An arginine on a helix of the target, a Bacteroidales protein containing an RNA polymerase sigma-70 region 2 domain, sits amid aromatic side chains and meets both charged and nonpolar parts of a nanobody binder. All structures and binding effects here are computed, not measured.

Target: MNSESDIRNFNNLFNEYYSRFVRFAMGYLKDRPVAEDFVSEAFTLYWENRENLLPNTNAPAYILTIVKNKCINHLHHEQIRLRTEKPISAITFII

Starting nanobody: QVQLVESGGGLVQAGGSLRLSCAASRSDSLIGDMGWYRQAPGKQRELVADIYYDGSTNYADSVKGRFTIARDNAKNTAYLQMNSLKPEDTAVYYCNADPLLSPREQLWGQGTQVTVSS

In silico complex, binder last:
């Protein structure tokens, strides 16, 4: 259900955390548009799933987990692509 | 509770170098942006350098070209390399951090003394 209270709480979360989470994603990524997309998708997934979450769920932590997973998966995909297009030496010391 | 622990301060001759470190007490804590401030006796605390989680930086005009801030996100640690030190750099240096999930709970270290003798 989309109550006025739910929308206000979502807007407050977005206003307080969006820029922080984009900067967090940029710590993994060099492409700001991709970082912004990942954060926006994470907020959207939170919004769509909000009624299925436990009442005491830490919403910022839930959203950030989605962002982190998207960033890690993206880096894994980029590492595979770089292995097929570029020498492996640039990848081996990221960890 | 997450705490910031500074190290690397001390006494150094003018023209010398020091490297300050600031580590969060818990490595599993998500620390966002970090920075260094300093306070000389009788003066207000002033910004020295900020470093954002994405690696971008901001420096006070008085330290540009001499100081370099860096971070290791995996260790929740920031570093301040201070080169070409001057007596006017003498101050207590404080680390500041912005917890990623608690934006209204700014963290401050207890400070480390830097003394530059002429």
């Amino acid at each position: 259900m989309n109550s006025e209270s739910d929308i206000r709480n979502f807007n407050n979360l977005f206003n307080e955390y969006y820029s922080r989470f984009v900067r967090f994603a940029m710590g993994y990524l060099k492409d700001r548009p991709v970082a912004e997309d990942f954060v926006s998708e994470a907020f959207t997934l939170y919004w769509e799933n909000r009624e299925n979450l436990l009442p005491n769920t830490n919403a910022p932590a839930y959203i950030l987990t989605i962002v982190k997973n998207k960033c890690i998966n993206h880096l894994h995909h980029e590492q595979i692509r770089l292995r097929t297009e570029k020498p492996i030496s640039a990848i081996t010391f990221i960890i | 509770q997450v705490q910031l622990v500074e190290s690397g301060g001390g006494l150094v001759q003018a023209g010398g170098s020091l490297r300050l470190s600031c580590a969060a007490s818990r490595s599993d804590s998500l620390i966002g942006d970090m920075g260094w401030y300093r306070q000389a006796p009788g003066k207000q605390r002033e910004l020295v350098a900020d470093i954002y989680y994405d690696g971008s930086t901001n420096y006070a005009d008085s330290v540009k070209g001499r100081f370099t801030i860096a971070r290791d996100n995996a260790k929740n640690t920031a570093y301040l390399q201070m080169n070409s030190l001057k007596p006017e750099d003498t101050a207590v240096y404080y680390c500041n951090a912005d917890p990623l999930l608690s934006p209204r709970e700014q963290l401050w270290g207890q400070g480390t003394q830097v003394t530059v003798s002429s």

Numbering is sequential along each chain, not by an antibody scheme. Changes are always to the binder, and each variant is built on and compared with the incumbent, the best design so far.

Problem: In the binder's CDR2, Asp54 rests against target Met26, while in CDR3, Arg104 forms a salt bridge with target Glu16. What do Asp54→Glu and Arg104→His do together?

Solution: They are predicted to weaken binding, and no reliable pose emerges. Histidine, shorter and mostly uncharged, may forfeit the salt bridge, but either change could be responsible.

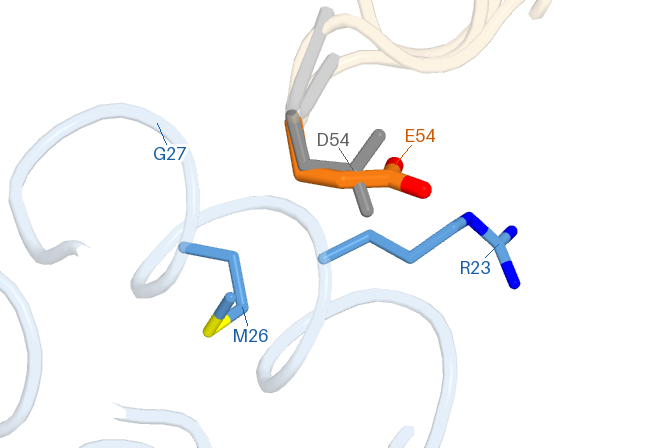
Asp54→Glu overlaid on the incumbent's pose near target Arg23, Met26 and Gly27, with the old side chain gray, the new orange and target residues blue. In every panel, a dashed line is a polar contact in that particular model; only those that persist from model to model count as bonds in the text.

Problem: How does Asp54→Ile fare alone, beside target Met26?

Solution: It is computed to be unfavorable, with an uncertain pose. A nonpolar neighbor might seem to suit methionine, but aspartate may help shape the loop or complement nearby target Arg23.

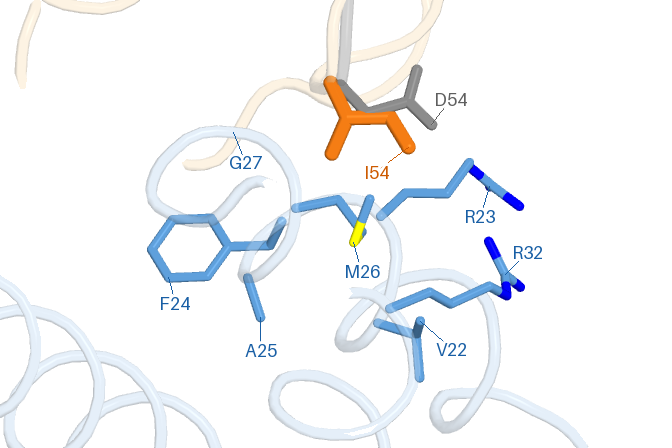
Asp54→Ile overlaid on the incumbent's pose near target Arg23, Met26 and Gly27.

Problem: Tyr52 in CDR2 leans on target Arg23. What follows from Tyr52→Met?

Solution: The change is predicted to be deleterious. The binder's placement becomes unclear, so contacts offer no explanation.

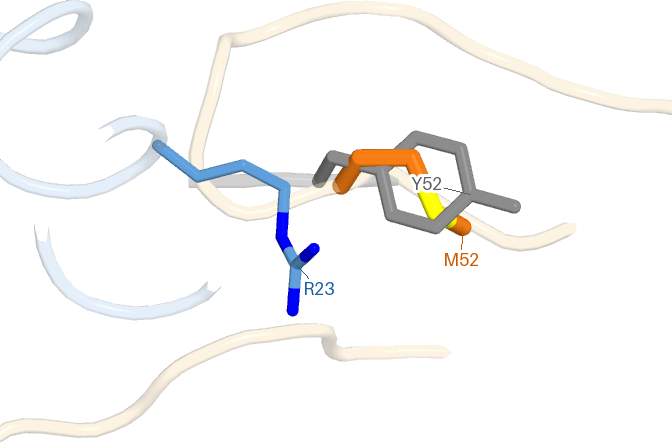
Tyr52→Met overlaid on the incumbent's pose beside target Arg23.

Problem: Leu101 in CDR3 nestles among target Phe21, Pro60, Ala61 and Leu64, its backbone hydrogen-bonded to Tyr17. What about Leu101→Asn?

Solution: Weaker binding is predicted, without a dependable pose. A polar amide probably suits this greasy pocket poorly.

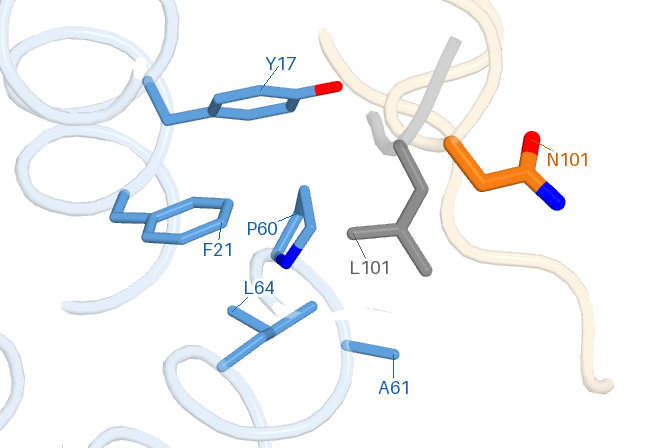
Leu101→Asn overlaid on the incumbent's pose among target Tyr17, Phe21, Pro60, Ala61 and Leu64.

Problem: Tyr52→Glu replaces the ring against target Arg23 with an acid. What happens?

Solution: This is computed to be unfavorable, and the pose is unresolved. An opposite charge nearby is evidently not enough, perhaps because binder Asp33 already pairs with Arg23.

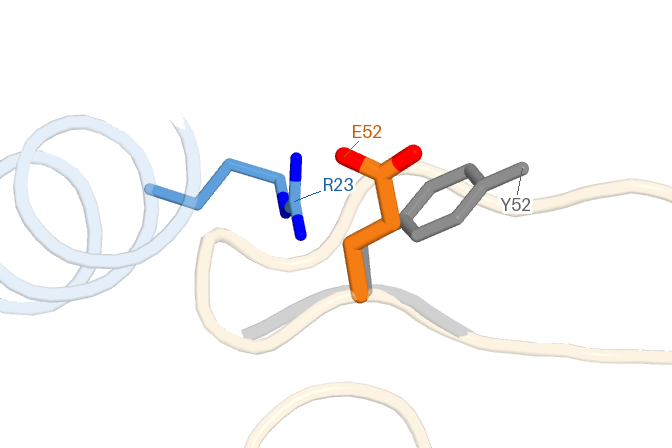
Tyr52→Glu overlaid on the incumbent's pose beside target Arg23.

Problem: Tyr53 in CDR2 lies against target Arg23, Phe24 and Gly27. What is the effect of Tyr53→Phe?

Solution: It is predicted to weaken binding and leaves the pose in doubt. Only the hydroxyl is removed, suggesting that this group matters.

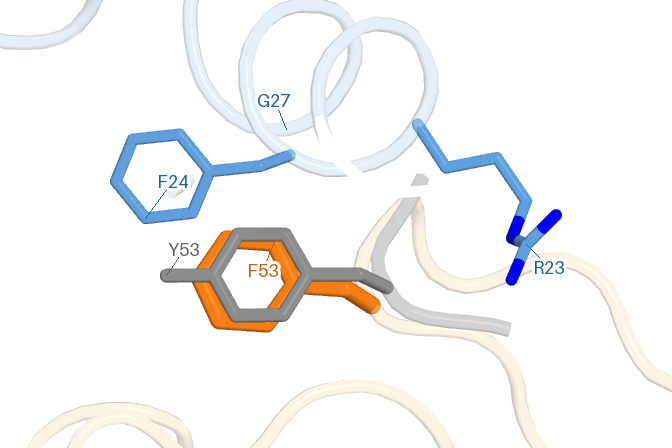
Tyr53→Phe near target Arg23, Phe24 and Gly27.

Problem: In CDR1, Ser29 has no lasting target contact and Leu30 touches target Leu64. How do Ser29→Val and Leu30→Ile fare?

Solution: The pair is predicted to strengthen binding greatly and becomes the incumbent. Val29 makes no consistent contact either, while Ile30 now meets target Phe24. Better nonpolar packing or a firmer loop from the β-branched residues could explain the gain.

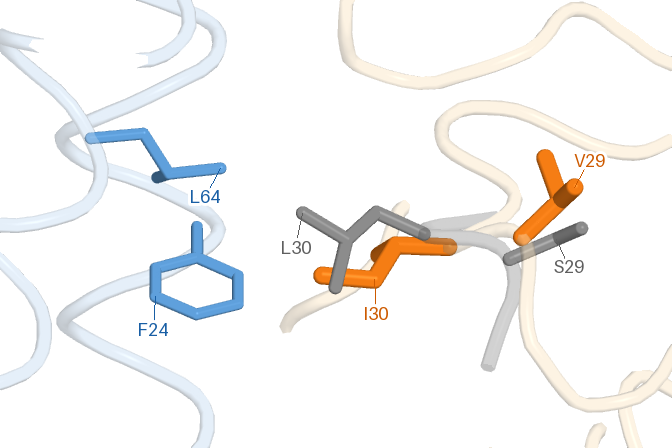
Leu30→Ile and Ser29→Val with target Phe24 and Leu64.

Problem: In CDR3, the backbones of Pro99 and Leu100 hydrogen-bond to target Arg20, and Leu100 fits against Arg20, Phe21, Phe24 and Leu64. What do Pro99→Arg and Leu100→Trp do?

Solution: They are computed to be highly unfavorable, with no credible pose. Arginine could loosen the loop and repel Arg20, or tryptophan could overfill the space.

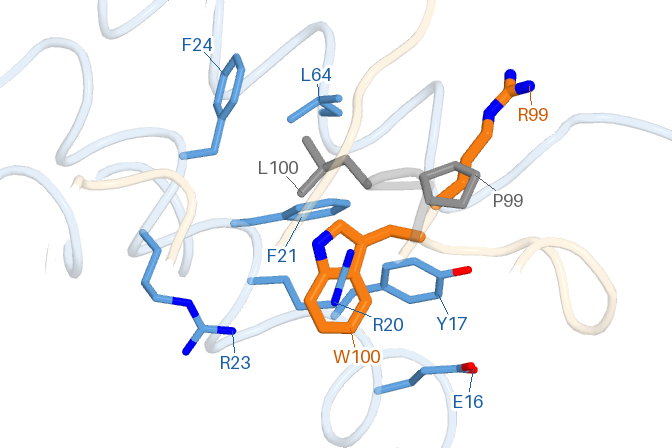
Leu100→Trp and Pro99→Arg overlaid on the incumbent's pose near target Arg20, Phe21, Phe24 and Leu64.

Problem: With Tyr52 on target Arg23 and Leu100 in that same cluster, what comes of Tyr52→Phe plus Leu100→Tyr?

Solution: Binding is predicted to weaken sharply, and the pose is again uncertain. A ring at 100 may be too bulky, though the change at 52 could contribute.

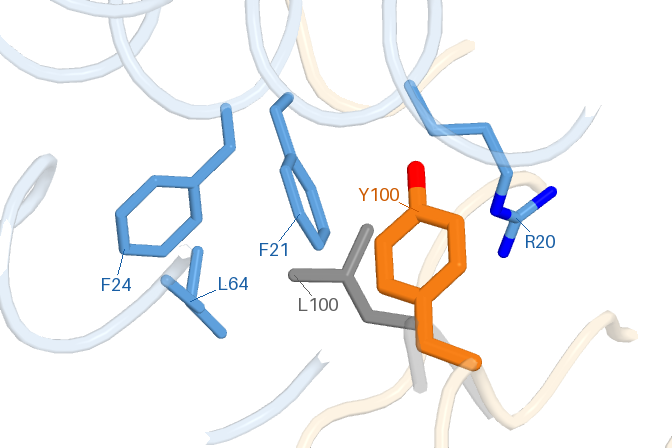
Leu100→Tyr overlaid on the incumbent's pose near target Arg20, Phe21, Phe24 and Leu64.

Problem: Asp54 now touches target Arg23 and Met26, and Arg104 still pairs with target Glu16. What about Asp54→Gly with Arg104→Tyr?

Solution: The combination is predicted to be strongly deleterious. The binder shifts: Gly54 only grazes target Gly27, Tyr104 only brushes Glu16, and binder Tyr53 loses its packing on Gly27. Losing the salt bridge and CDR2 packing together plausibly accounts for this.

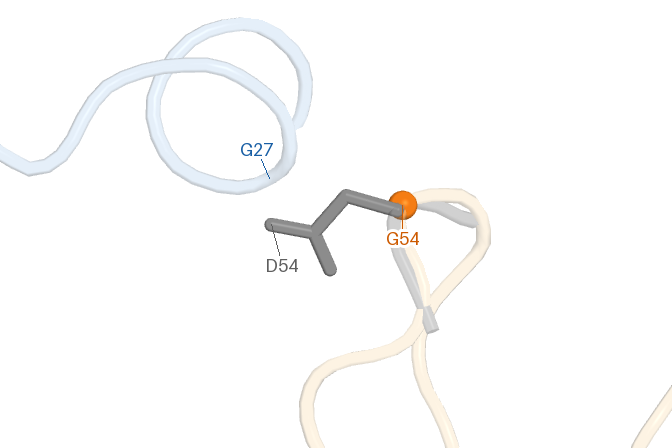
Asp54→Gly near target Gly27, with the old binder overlaid on the new pose.

Problem: Gly32 in CDR1 scarcely reaches target Arg20. What does Gly32→Arg do?

Solution: Much weaker binding is predicted, with no settled pose. A positive charge close to target Arg20 and Arg23 is probably repelled.

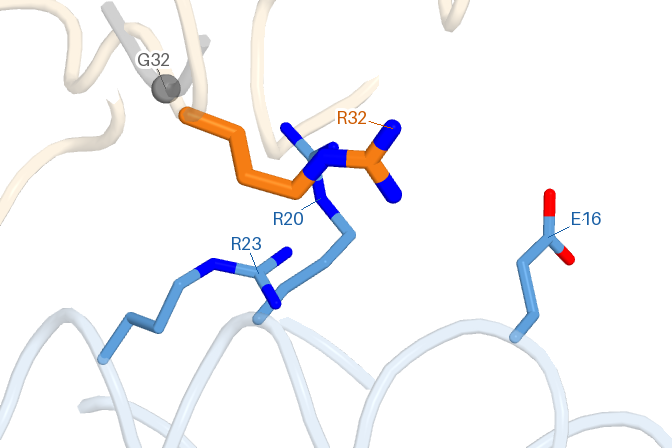
Gly32→Arg overlaid on the incumbent's pose near target Glu16, Arg20 and Arg23.

Problem: Leu101 occupies the pocket of target Phe21, Pro60, Ala61 and Leu64. How does the isomer swap Leu101→Ile fare?

Solution: It is computed to be very unfavorable, and the pose is unreliable. Since size and greasiness hardly change, shape probably matters: branching nearer the backbone may spoil the fit.

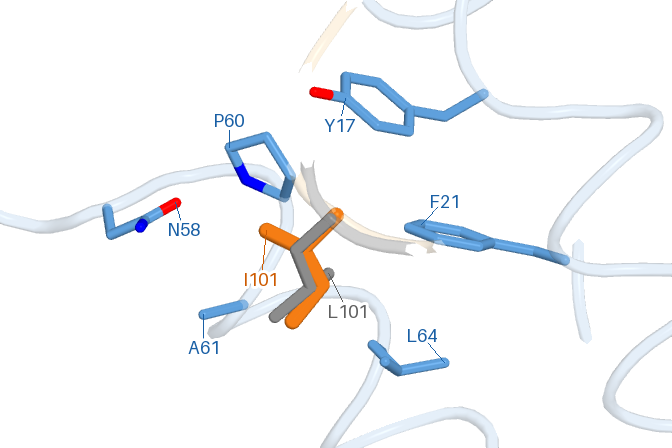
Leu101→Ile among target Tyr17, Phe21, Pro60, Ala61 and Leu64.

Problem: Tyr52→Gly removes the side chain that rests on target Arg23. With what result?

Solution: The change is predicted to be beneficial and is carried forward. Gly52 hardly touches Arg23, so added contact is not the reason. With methionine and glutamate both faring worse, glycine may offer room or backbone freedom that they cannot.

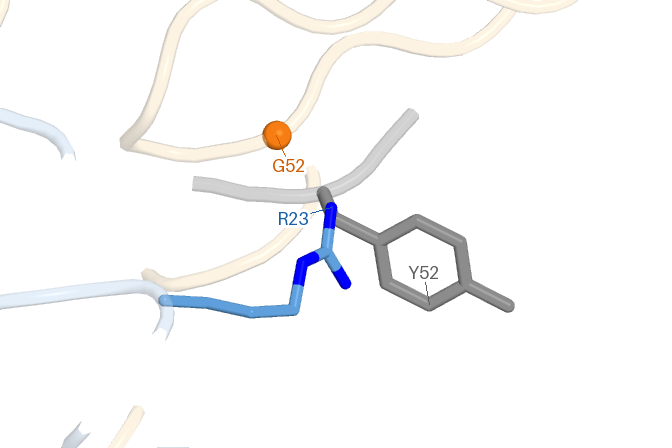
Tyr52→Gly beside target Arg23.

Problem: Gly52 just skims target Arg23, and Asp98 in CDR3 forms a salt bridge with target Arg20. What do Gly52→Ala and Asp98→Glu do?

Solution: Together they are predicted to weaken binding. Ala52 makes no steady contact, and Glu98 keeps the salt bridge. The contacts leave the cause open; the added methyl or the longer acid may introduce strain.

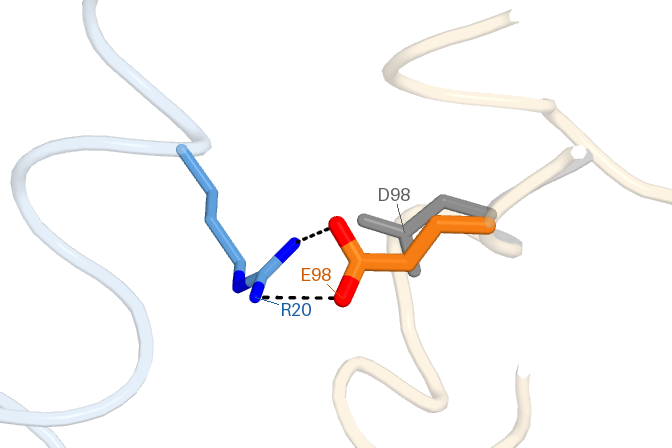
Asp98→Glu with target Arg20.

Problem: Tyr53 lies on target Phe24 and Gly27, and Leu100 on Arg20, Phe21, Phe24 and Leu64. What follows from Tyr53→Phe with Leu100→Phe?

Solution: A large loss of binding is predicted, without a trustworthy pose. Tyr53→Phe was already unfavorable alone, so the ring at 100 cannot be assigned the blame.

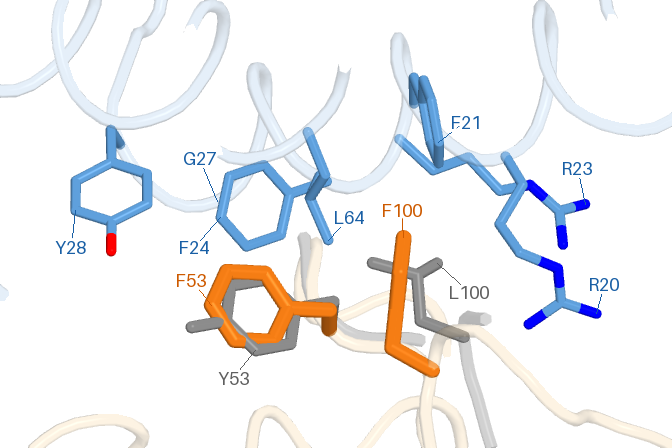
Leu100→Phe and Tyr53→Phe near target Arg20, Phe21, Phe24, Gly27 and Leu64.

Problem: At the same contact with target Phe24 and Gly27, how does Tyr53→His do?

Solution: It is predicted to be deleterious. His53 still touches Phe24 and hydrogen-bonds to its backbone, but no longer covers Gly27. Like phenylalanine, it may lack the reach of tyrosine's hydroxyl-tipped ring.

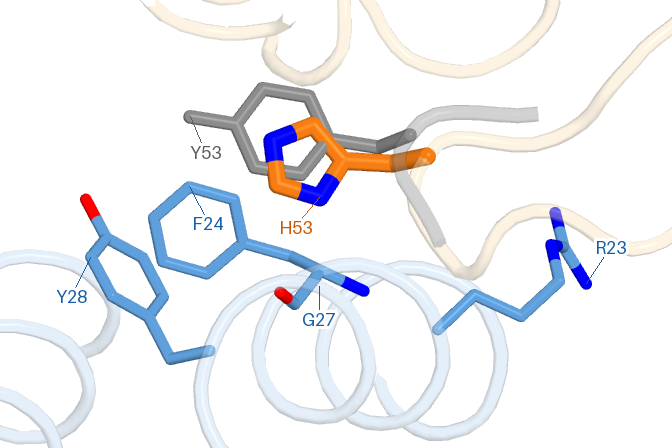
Tyr53→His near target Arg23, Phe24, Gly27 and Tyr28.

Problem: Gly32 now has no stable target contact, while Arg104 forms its salt bridge with target Glu16. What about Gly32→Leu with Arg104→Lys?

Solution: This variant is computed to be favorable and becomes the incumbent. Leu32 settles against target Arg20 and Arg23, while Lys104 only grazes Glu16. Leucine may cover the arginines' hydrocarbon stems without the repulsion suspected for Arg32, although neither change is tested alone.

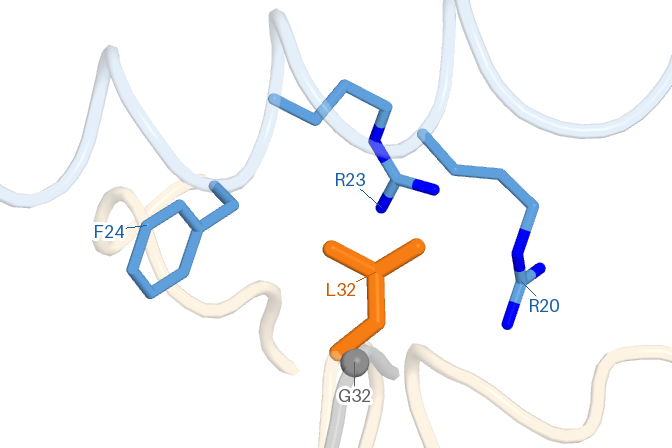
Gly32→Leu with target Arg20, Arg23 and Phe24.

Problem: Ile30 meets target Phe24, and Leu101 sits in its pocket, backbone bonded to target Tyr17. What do Ile30→Phe and Leu101→Phe do?

Solution: They are predicted to weaken binding greatly. Phe30 touches target Phe24 and Leu64, and Phe101 keeps leucine's contacts, but binder Tyr53 loses its packing on target Tyr28. The larger rings may nudge the binder out of its best fit.

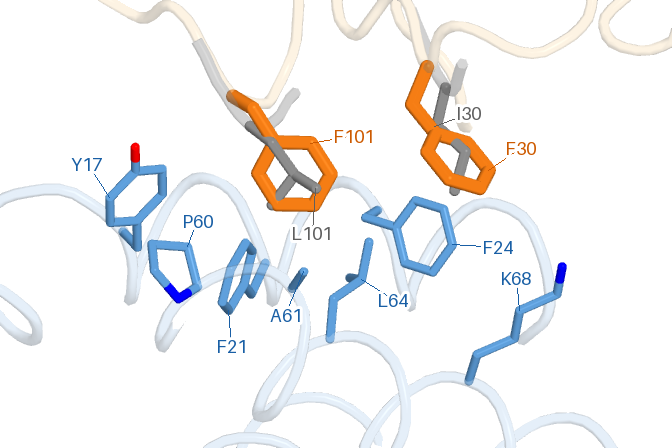
Leu101→Phe and Ile30→Phe near target Tyr17, Phe21, Phe24, Pro60, Ala61 and Leu64.

The best design overall carries Ser29→Val, Leu30→Ile, Gly32→Leu, Tyr52→Gly and Arg104→Lys. Its interface is modelled with confidence, and it is predicted to bind far better than the start.

Final nanobody: QVQLVESGGGLVQAGGSLRLSCAASRSDVIILDMGWYRQAPGKQRELVADIGYDGSTNYADSVKGRFTIARDNAKNTAYLQMNSLKPEDTAVYYCNADPLLSPKEQLWGQGTQVTVSS

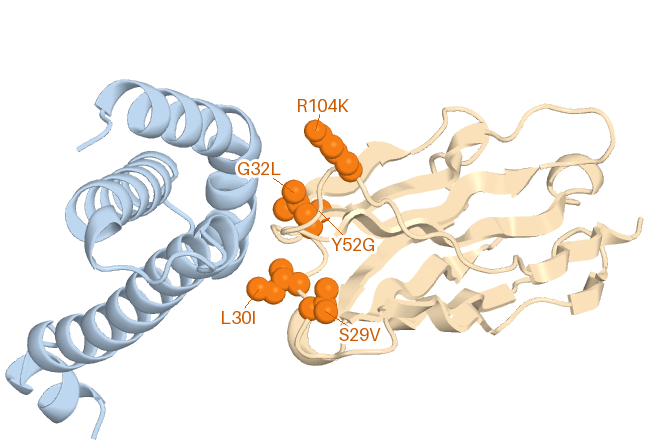
The final complex, with the target pale blue, the binder pale orange and the changed side chains as orange spheres.

Against this target, the predictions favor a CDR3 with leucines at 100 and 101, filling the nonpolar surface around target Phe21 and Leu64. Backbone hydrogen bonds to target Arg20 and Tyr17 hold that loop, with binder Pro103 packed alongside. The target's arginines are met by acids, Asp98 for Arg20 and Asp33 for Arg23, with Leu32 lying against both arginines. Aliphatic Ile30, introduced with Val29, covers target Phe24.

In CDR2, the predictions favor glycine at 52, aspartate at 54 beside target Met26, and tyrosine at 53, which spans target Phe24, Gly27 and Tyr28 and hydrogen-bonds to Tyr28. The salt bridge from 104 to target Glu16 appears dispensable in the final design. They disfavor a positive charge at 32, a polar or β-branched residue at 101, and replacing Tyr53. Aromatic rings at 30, 100 and 101 also look worth avoiding, though these appear only in paired changes.